# Fitting a helical minibinder to a bacterial N-acetyltransferase domain

A surface that mixes charged and hydrophobic side chains poses a chemical problem: a binder must cover the nonpolar groups while replacing the water that the polar groups lose. The target here, a bacterial N-acetyltransferase domain-containing protein, presents such a surface to a 94-residue minibinder. Every structure and binding outcome described is a computational prediction, not a measurement.

Target sequence: MQKTRKATIDDCSDLSVLFDEYRIFYHKESDVKSAETFLKERLQNKDSEIYVAELDGTLVGFVQLYPLFSSTRMKKYWLLNDLYVNENFRGKGFSKQLIEEAKNLCRETSACGMLLETGKNNEIGNQLYPNCGFELYDNVNFYEWSNMK

Starting binder: SKEELRAAVRRFSYNLRVAALSYALFVKENPGNEEALKKRLRELSEELGKEFEKLFKEIGIDAEEFIEVFASGNPEKLAEFLKEFRRKYEAKRQ

The two are predicted to dock like this:
Amino acid sequence: MQKTRKATIDDCSDLSVLFDEYRIFYHKESDVKSAETFLKERLQNKDSEIYVAELDGTLVGFVQLYPLFSSTRMKKYWLLNDLYVNENFRGKGFSKQLIEEAKNLCRETSACGMLLETGKNNEIGNQLYPNCGFELYDNVNFYEWSNMK
Amino acid sequence: SKEELRAAVRRFSYNLRVAALSYALFVKENPGNEEALKKRLRELSEELGKEFEKLFKEIGIDAEEFIEVFASGNPEKLAEFLKEFRRKYEAKRQ
Repeated sequence: MQKTRKATIDDCSDLSVLFDEYRIFYHKESDVKSAETFLKERLQNKDSEIYVAELDGTLVGFVQLYPLFSSTRMKKYWLLNDLYVNENFRGKGFSKQLIEEAKNLCRETSACGMLLETGKNNEIGNQLYPNCGFELYDNVNFYEWSNMK
Repeated sequence: SKEELRAAVRRFSYNLRVAALSYALFVKENPGNEEALKKRLRELSEELGKEFEKLFKEIGIDAEEFIEVFASGNPEKLAEFLKEFRRKYEAKRQ
């Protein structure tokens, strides 16, 4: 049975493996223990909202959103930071279902919307997000100051 | 290390469930196509066997044994394999 739902702390054992796969997809080394610690902290501290896609009780995808604010609108925003579906289950609508959970979060929290960033050469994402109602916002500069050595 | 072994077992447990689900979905999408079903199950079995070969070797299981059990599509054989896997894993942790 296919469904999406909010993640809880009880999901972290399986979710950490799925998150580890996501990190490997982005060329990071496997580290399931650190993934579990990171996710538990996010959920325990309520630093993020995580939704999972589930098929017959097995997690096959997730989306993680971080809170933001729009100061000039005096409203909450959400950053759709992570979206991942296990490769064996892609092309079956799970990503769109997870994005719908993110939209519902915006509605439930009276947020004015959500933002995301993706690589310009991410062909799949750059088709998915407009088809889900996202608009490209490209008339600003983004600058980063790094505190990492 | 014991930490690396534990992580590998968690990854195997998850990926085994995902492979079984992926196959179940493929069966529903390809009813009656015995040749395609056998081919797909063999592919999934070999992918898991290769991915977790180091884990199997560490706990004393031949990866080919896993591949033949999973590729058989026999749930009783898989249950017997997983029971032995757990026993050997627990012995290795001591």

The binder's first helix runs from the target's helical residues, including D14, V17 and E36, past strand residues L55 to V60, to a loop bearing F89 and K92. Below, residues belong to the binder unless assigned to the target. Each mutant is compared with the reference, the best design so far, and its mutations are kept only if it becomes the new reference.

## E to L at position 3, V to A at position 18

In the first helix, E3 forms a salt bridge with target K33, and V18 rests against target F89. Computed binding is essentially unchanged. L3 finds no lasting partner and A18 only grazes the loop, suggesting that neither original contact is essential.

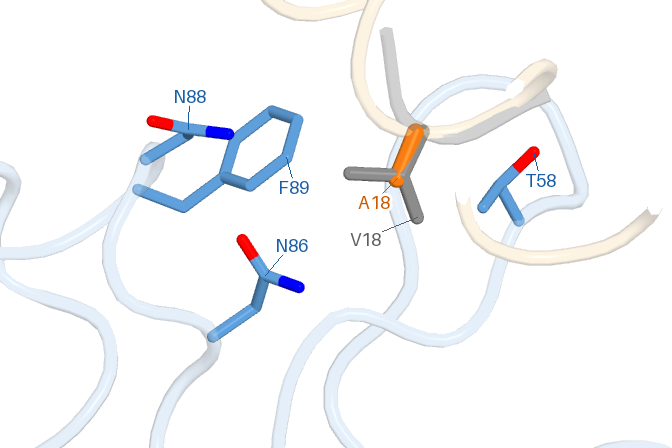
V to A at position 18 near target F89, with the old side chain gray, the new orange and target residues blue. Here and below, any dashes link polar atoms that lie close in one sampled model; the description keeps to bonds found in a majority of the models.

## R to H at position 10, L to I at position 25

R10 hydrogen-bonds to target S13 and S16 and pairs with target E36, while L25 lies against target K92. The mutant is a poorer predicted binder. H10 bonds to target S13 and D14, and I25 shifts to target L55 and F89. Losing the links to target S16 and E36 may contribute.

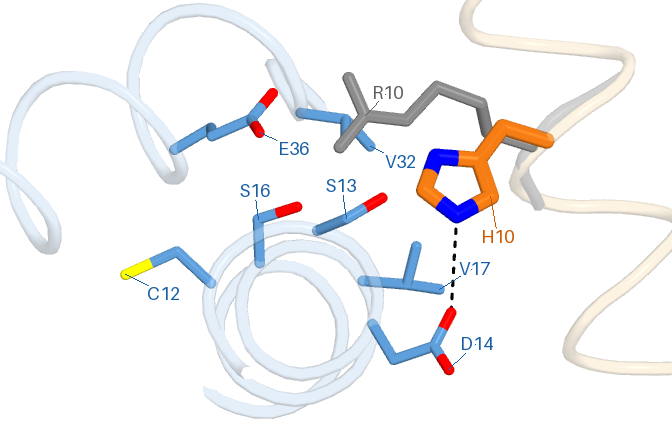
R to H at position 10 near target S13, S16 and E36.

## E to Y at position 3, N to D at position 15, L to F at position 25

E3 and L25 engage target K33 and K92, and N15 brushes target E21. The calculation strongly disfavors this combination. Y3 and F25 retain those partners, but D15 brings a negative charge close to target E21, making repulsion a plausible cause.

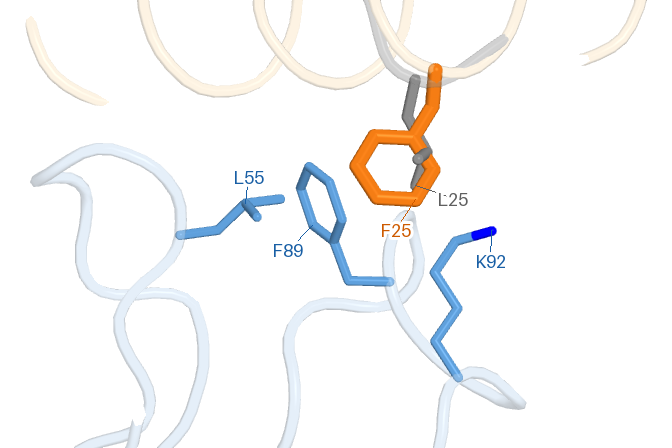
L to F at position 25 near target L55, F89 and K92.

## R to K at position 11, V to A at position 18, L to A at position 21

R11 touches target V32, V18 meets target F89, and L21 spans target L55, D56, T58 and F89. Computed binding goes up, and this mutant becomes the reference. K11 keeps its packing and adds a salt bridge to target D20 and a hydrogen bond to target S30. A21 still meets target F89, which A18 skims. Added polar pairing and reduced bulk may both help.

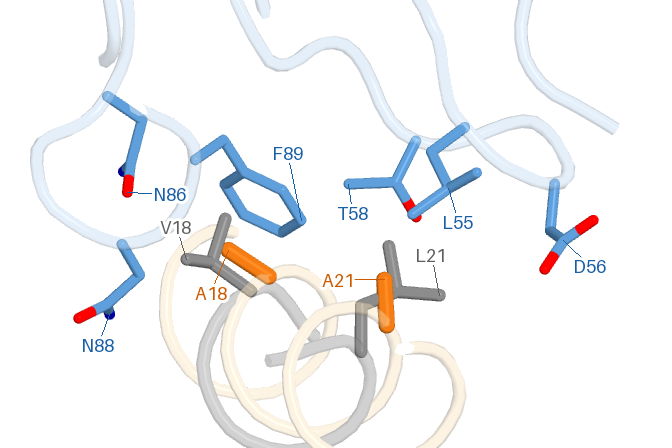
L to A at position 21 and V to A at position 18 near target T58 and F89.

## E to D at position 3, R to Y at position 10, A to G at position 21

E3 now only grazes target K33, R10 holds its polar network, and A21 sits against target F89. The mutant is a much poorer predicted binder. Although D3 pairs with target K33, Y10 and G21 make only marginal contact. Lost hydrogen bonds and glycine's weak helix propensity could each be responsible.

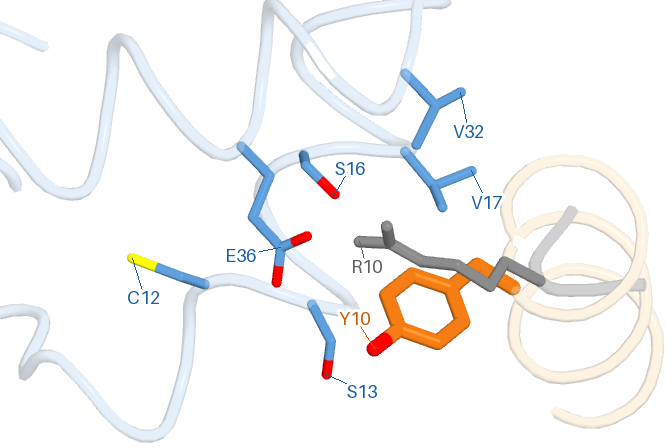
R to Y at position 10 near target S13, S16 and E36.

## E to F at position 3, K to L at position 11

E3 lies near target K33, while K11 engages target D20, S30 and V32. Computed binding falls sharply, and no reliable complex emerges. Leucine cannot reproduce lysine's polar bonds, which may matter more than the change at position 3.

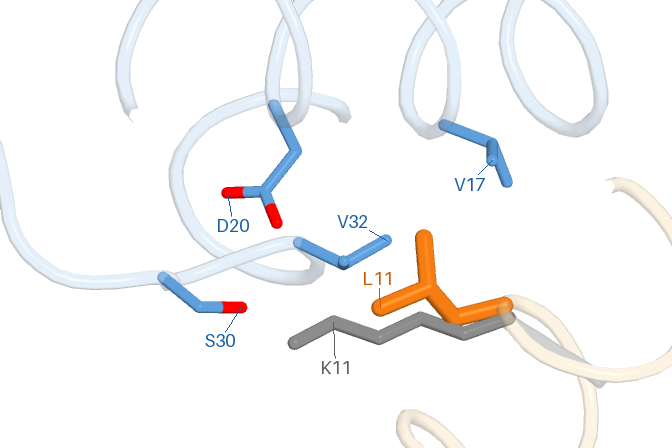
K to L at position 11 near target D20, S30 and V32.

## R to Q at position 10, Y to F at position 14, A to K at position 79

R10 bonds to target S13, S16 and E36. Y14 packs against target D14 and V17 and bonds to the target L59 backbone. A79, in the fourth helix, has no partner. The calculation shows no clear preference. Q10 retains the serine bonds, F14 trades its hydrogen bond for packing against target L18 and L59, and K79 stays uninvolved. The tyrosine hydroxyl appears dispensable here.

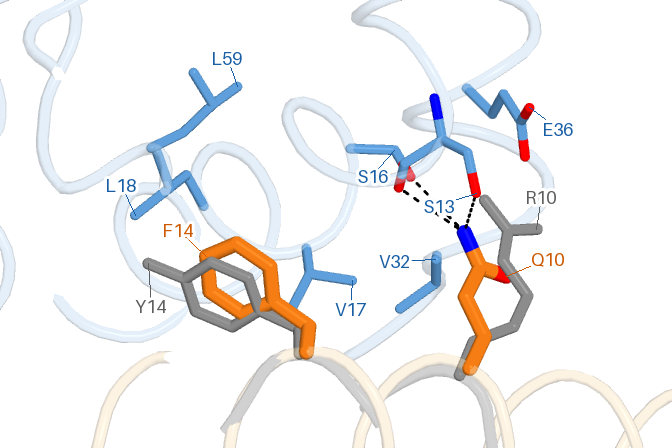
Y to F at position 14 and R to Q at position 10 near target S13, V17 and L59.

## Y to Q at position 14, K to R at position 28, R to D at position 40

Y14 covers target V17, K28 brushes target D56, and R40, in the second helix, brushes target N88. These mutations are computed to be highly unfavorable, leaving the binding mode uncertain. Either the lost ring or the charge reversal could be the cause.

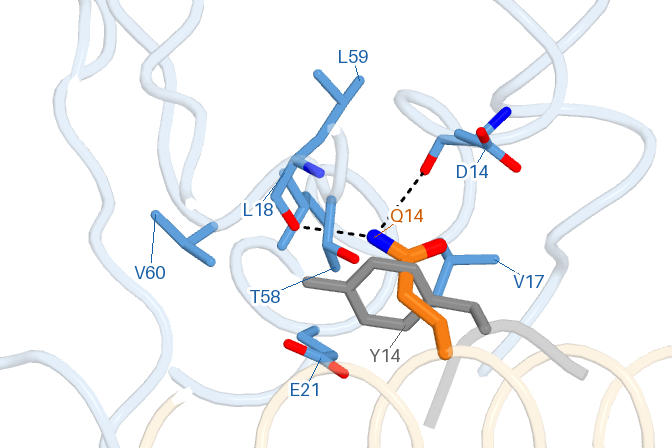
Y to Q at position 14 near target V17, L18 and L59.

## R to E at position 17, S to P at position 22

R17 pairs with target D14, and S22 touches target F89. Computed binding goes down steeply, with no dependable placement of the binder. Glutamate would face a like charge, and proline probably disrupts the helix.

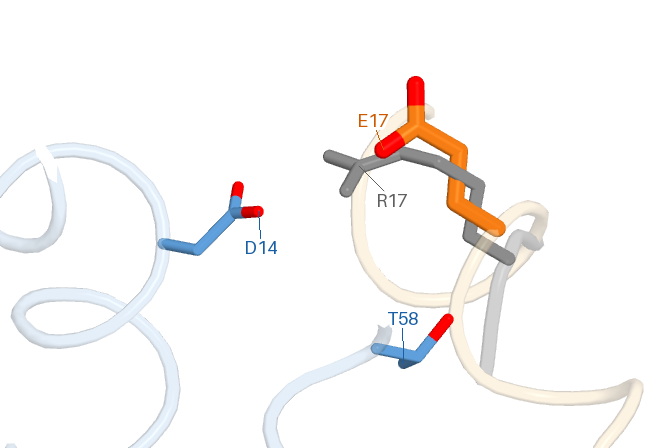
R to E at position 17, overlaid on the reference pose, near target D14 and T58.

## K to L at position 11, A to G at position 21

K11 bonds to target D20 and S30, while A21 contacts target F89. The pair is strongly disfavored by the calculation, and the complex is poorly defined. Both mutations have appeared in other much poorer mutants, but never alone, so their effects cannot be separated.

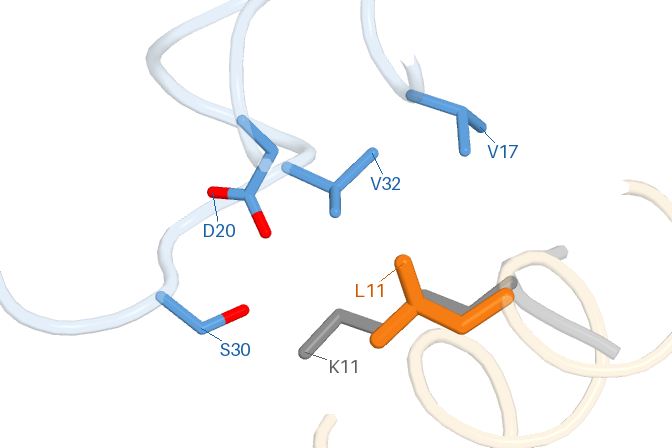
K to L at position 11 beside target V17, D20, S30 and V32.

## K to R at position 11, Y to H at position 14, K to Y at position 28

K11 pairs with target D20, Y14 covers target V17, and K28 grazes target D56. The result is a far poorer predicted binder with no settled orientation. Arginine was accommodated in the starting design, so suspicion falls more on the polar H14 or bulky Y28.

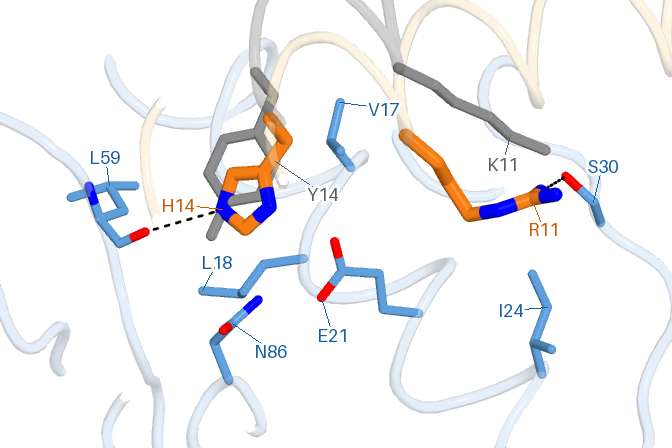
Y to H at position 14 and K to R at position 11 near target V17, S30 and L59.

## Y to N at position 14, L to I at position 25

Y14 lies on target D14 and V17, and L25 on target L55 and K92. Computed binding drops greatly, and the binder cannot be placed reliably. Asparagine probably covers this partly hydrophobic patch poorly, although isoleucine may add a penalty.

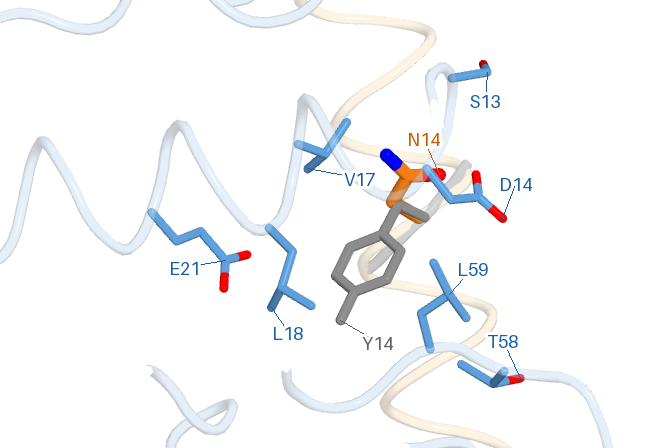
Y to N at position 14, overlaid on the reference pose, near target V17 and L59.

## R to Q at position 10, R to M at position 93

R10 links target S13, S16 and E36, whereas R93, in the fourth helix, has no stable partner. The calculation favors this mutant, which becomes the reference. Q10 hydrogen-bonds to all three and packs against target V17 and V32, while M93 stays outside the interface. A neutral amide seems to suit this site, but the earlier Q10 mutant brought no gain, so credit remains uncertain.

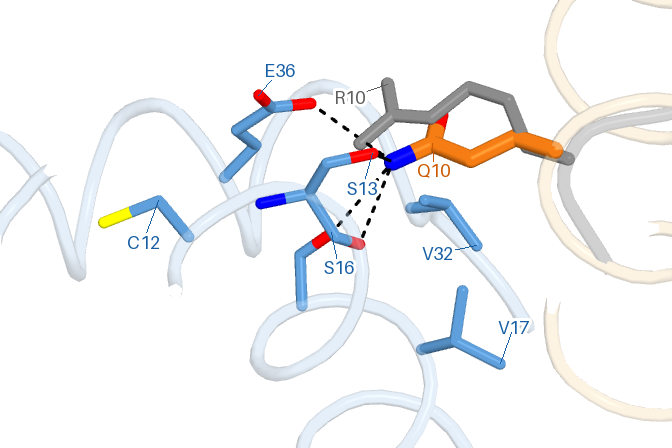
R to Q at position 10 near target S13, S16 and E36.

## S to A at position 22, A to K at position 24

S22 touches target F89, and A24 makes no lasting contact. The mutant is a better predicted binder and replaces the reference. A22 packs against target N88 and F89, while K24 finds no partner. Alanine may improve both packing and helicity, though an indirect effect of lysine is possible.

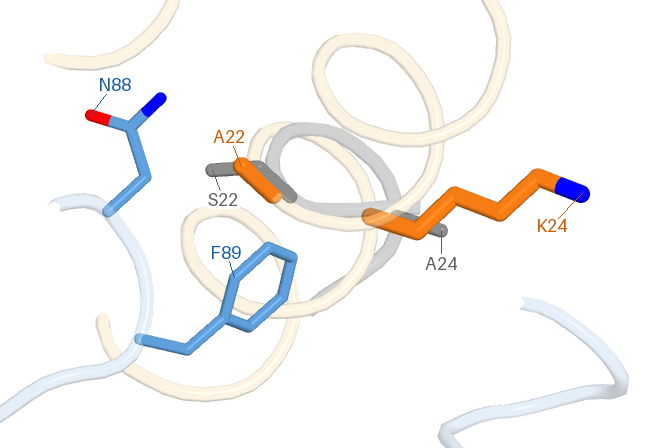
S to A at position 22 and A to K at position 24, with target N88 and F89.

## Y to V at position 14, N to Q at position 15, A to L at position 18

Y14 contacts target D14, V17, L18 and L59. N15 skims target V17 and E21, and A18 skims target T58, N86 and F89. Computed binding holds roughly level. V14 loses target L18 and L59, but Q15 bonds to target E21 and L18 packs against target T58, V60, N86 and F89, perhaps compensating.

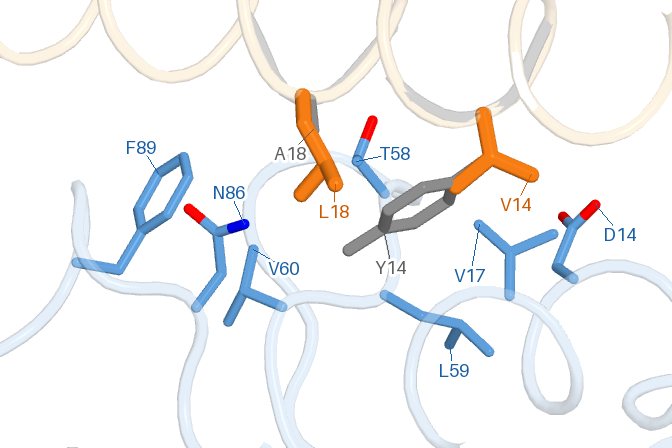
Y to V at position 14 and A to L at position 18 near target V17, V60 and F89.

## S to R at position 13, Y to V at position 14, K to A at position 39

Y14 reaches from target D14 to L59, while S13 and the second helix's K39 lack steady partners. This set is computed to be very unfavorable. V14 again loses contacts, R13 and A39 add none, and Q10 loses its bonds to target S16 and E36. Valine may be tolerable only when neighbors compensate.

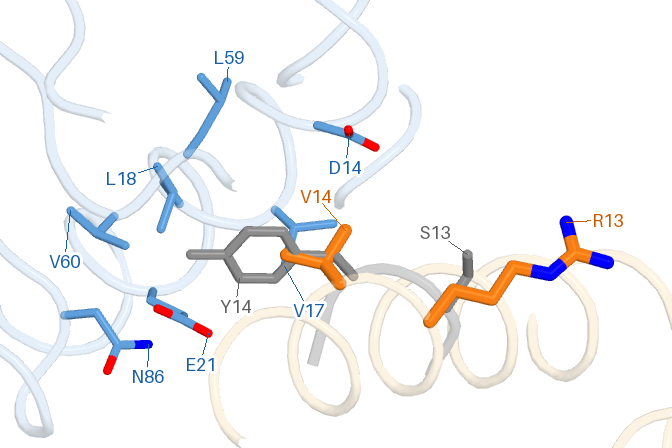
Y to V at position 14 and S to R at position 13, with target D14, V17 and L59.

## Q to E at position 10, A to V at position 22, L to R at position 44

Q10 bonds to target S13, S16 and E36, A22 meets target N88 and F89, and L44, in the second helix, grazes target N88. Computed binding goes down markedly. E10 loses those bonds and approaches the like-charged target E36, V22 packs only against target F89, and R44 remains peripheral. Repulsion likely contributes.

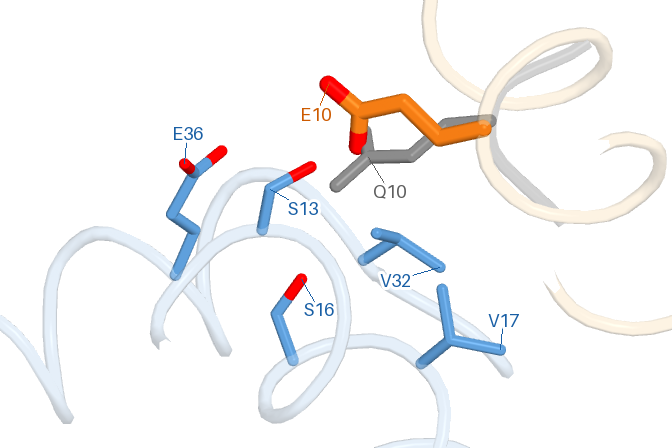
Q to E at position 10 near target S13, S16 and E36.

## Q to R at position 10, A to D at position 18, Y to T at position 23

Q10 holds its hydrogen-bond network, A18 lies near target F89, and Y23 has no stable partner. The calculation heavily disfavors the mutant and yields no trustworthy complex. Earlier references tolerated R10, so a charge beside the target's phenyl ring, or altered binder packing at position 23, seems the likelier cause.

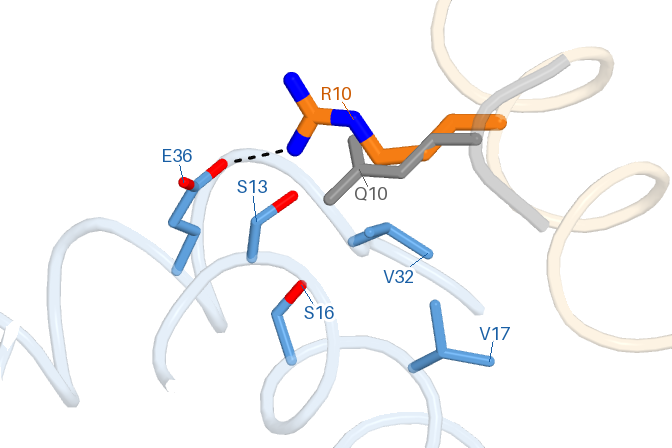
Q to R at position 10 near target S13, S16 and E36.

## What the target asks of a binder

The best design is the reference that acquired A22 and K24, and it also carries Q10, K11, A18, A21 and M93. It is a far better predicted binder than the start, with a confidently modelled interface.

Final binder: SKEELRAAVQKFSYNLRAAAAAYKLFVKENPGNEEALKKRLRELSEELGKEFEKLFKEIGIDAEEFIEVFASGNPEKLAEFLKEFRRKYEAKMQ

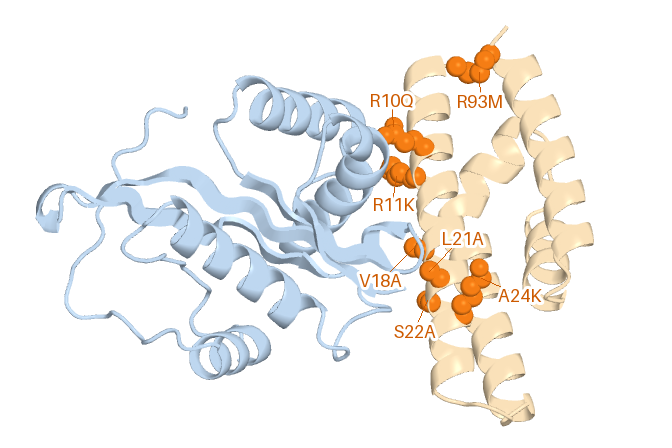
The final complex, with the target pale blue, the binder pale orange and mutated side chains as orange spheres.

Although the mutations were never tested singly, the predictions favor a consistent pattern along the first helix. Position 10 suits a long hydrogen-bonding side chain, glutamine or arginine, that reaches target S13, S16 and E36. Position 11 suits lysine, near target D20, S30 and V32. Position 14 prefers tyrosine or phenylalanine over target V17 and L18. Alanines at positions 21 and 22 fit against target F89, position 18 accepts nonpolar residues, and L25 covers target L55 and K92. R17 and E29 complement target D14 and K92.

The predictions argue against acids at positions 10, 15, 17 and 18, leucine at position 11, smaller polar residues at position 14, and glycine or proline within the binding helix.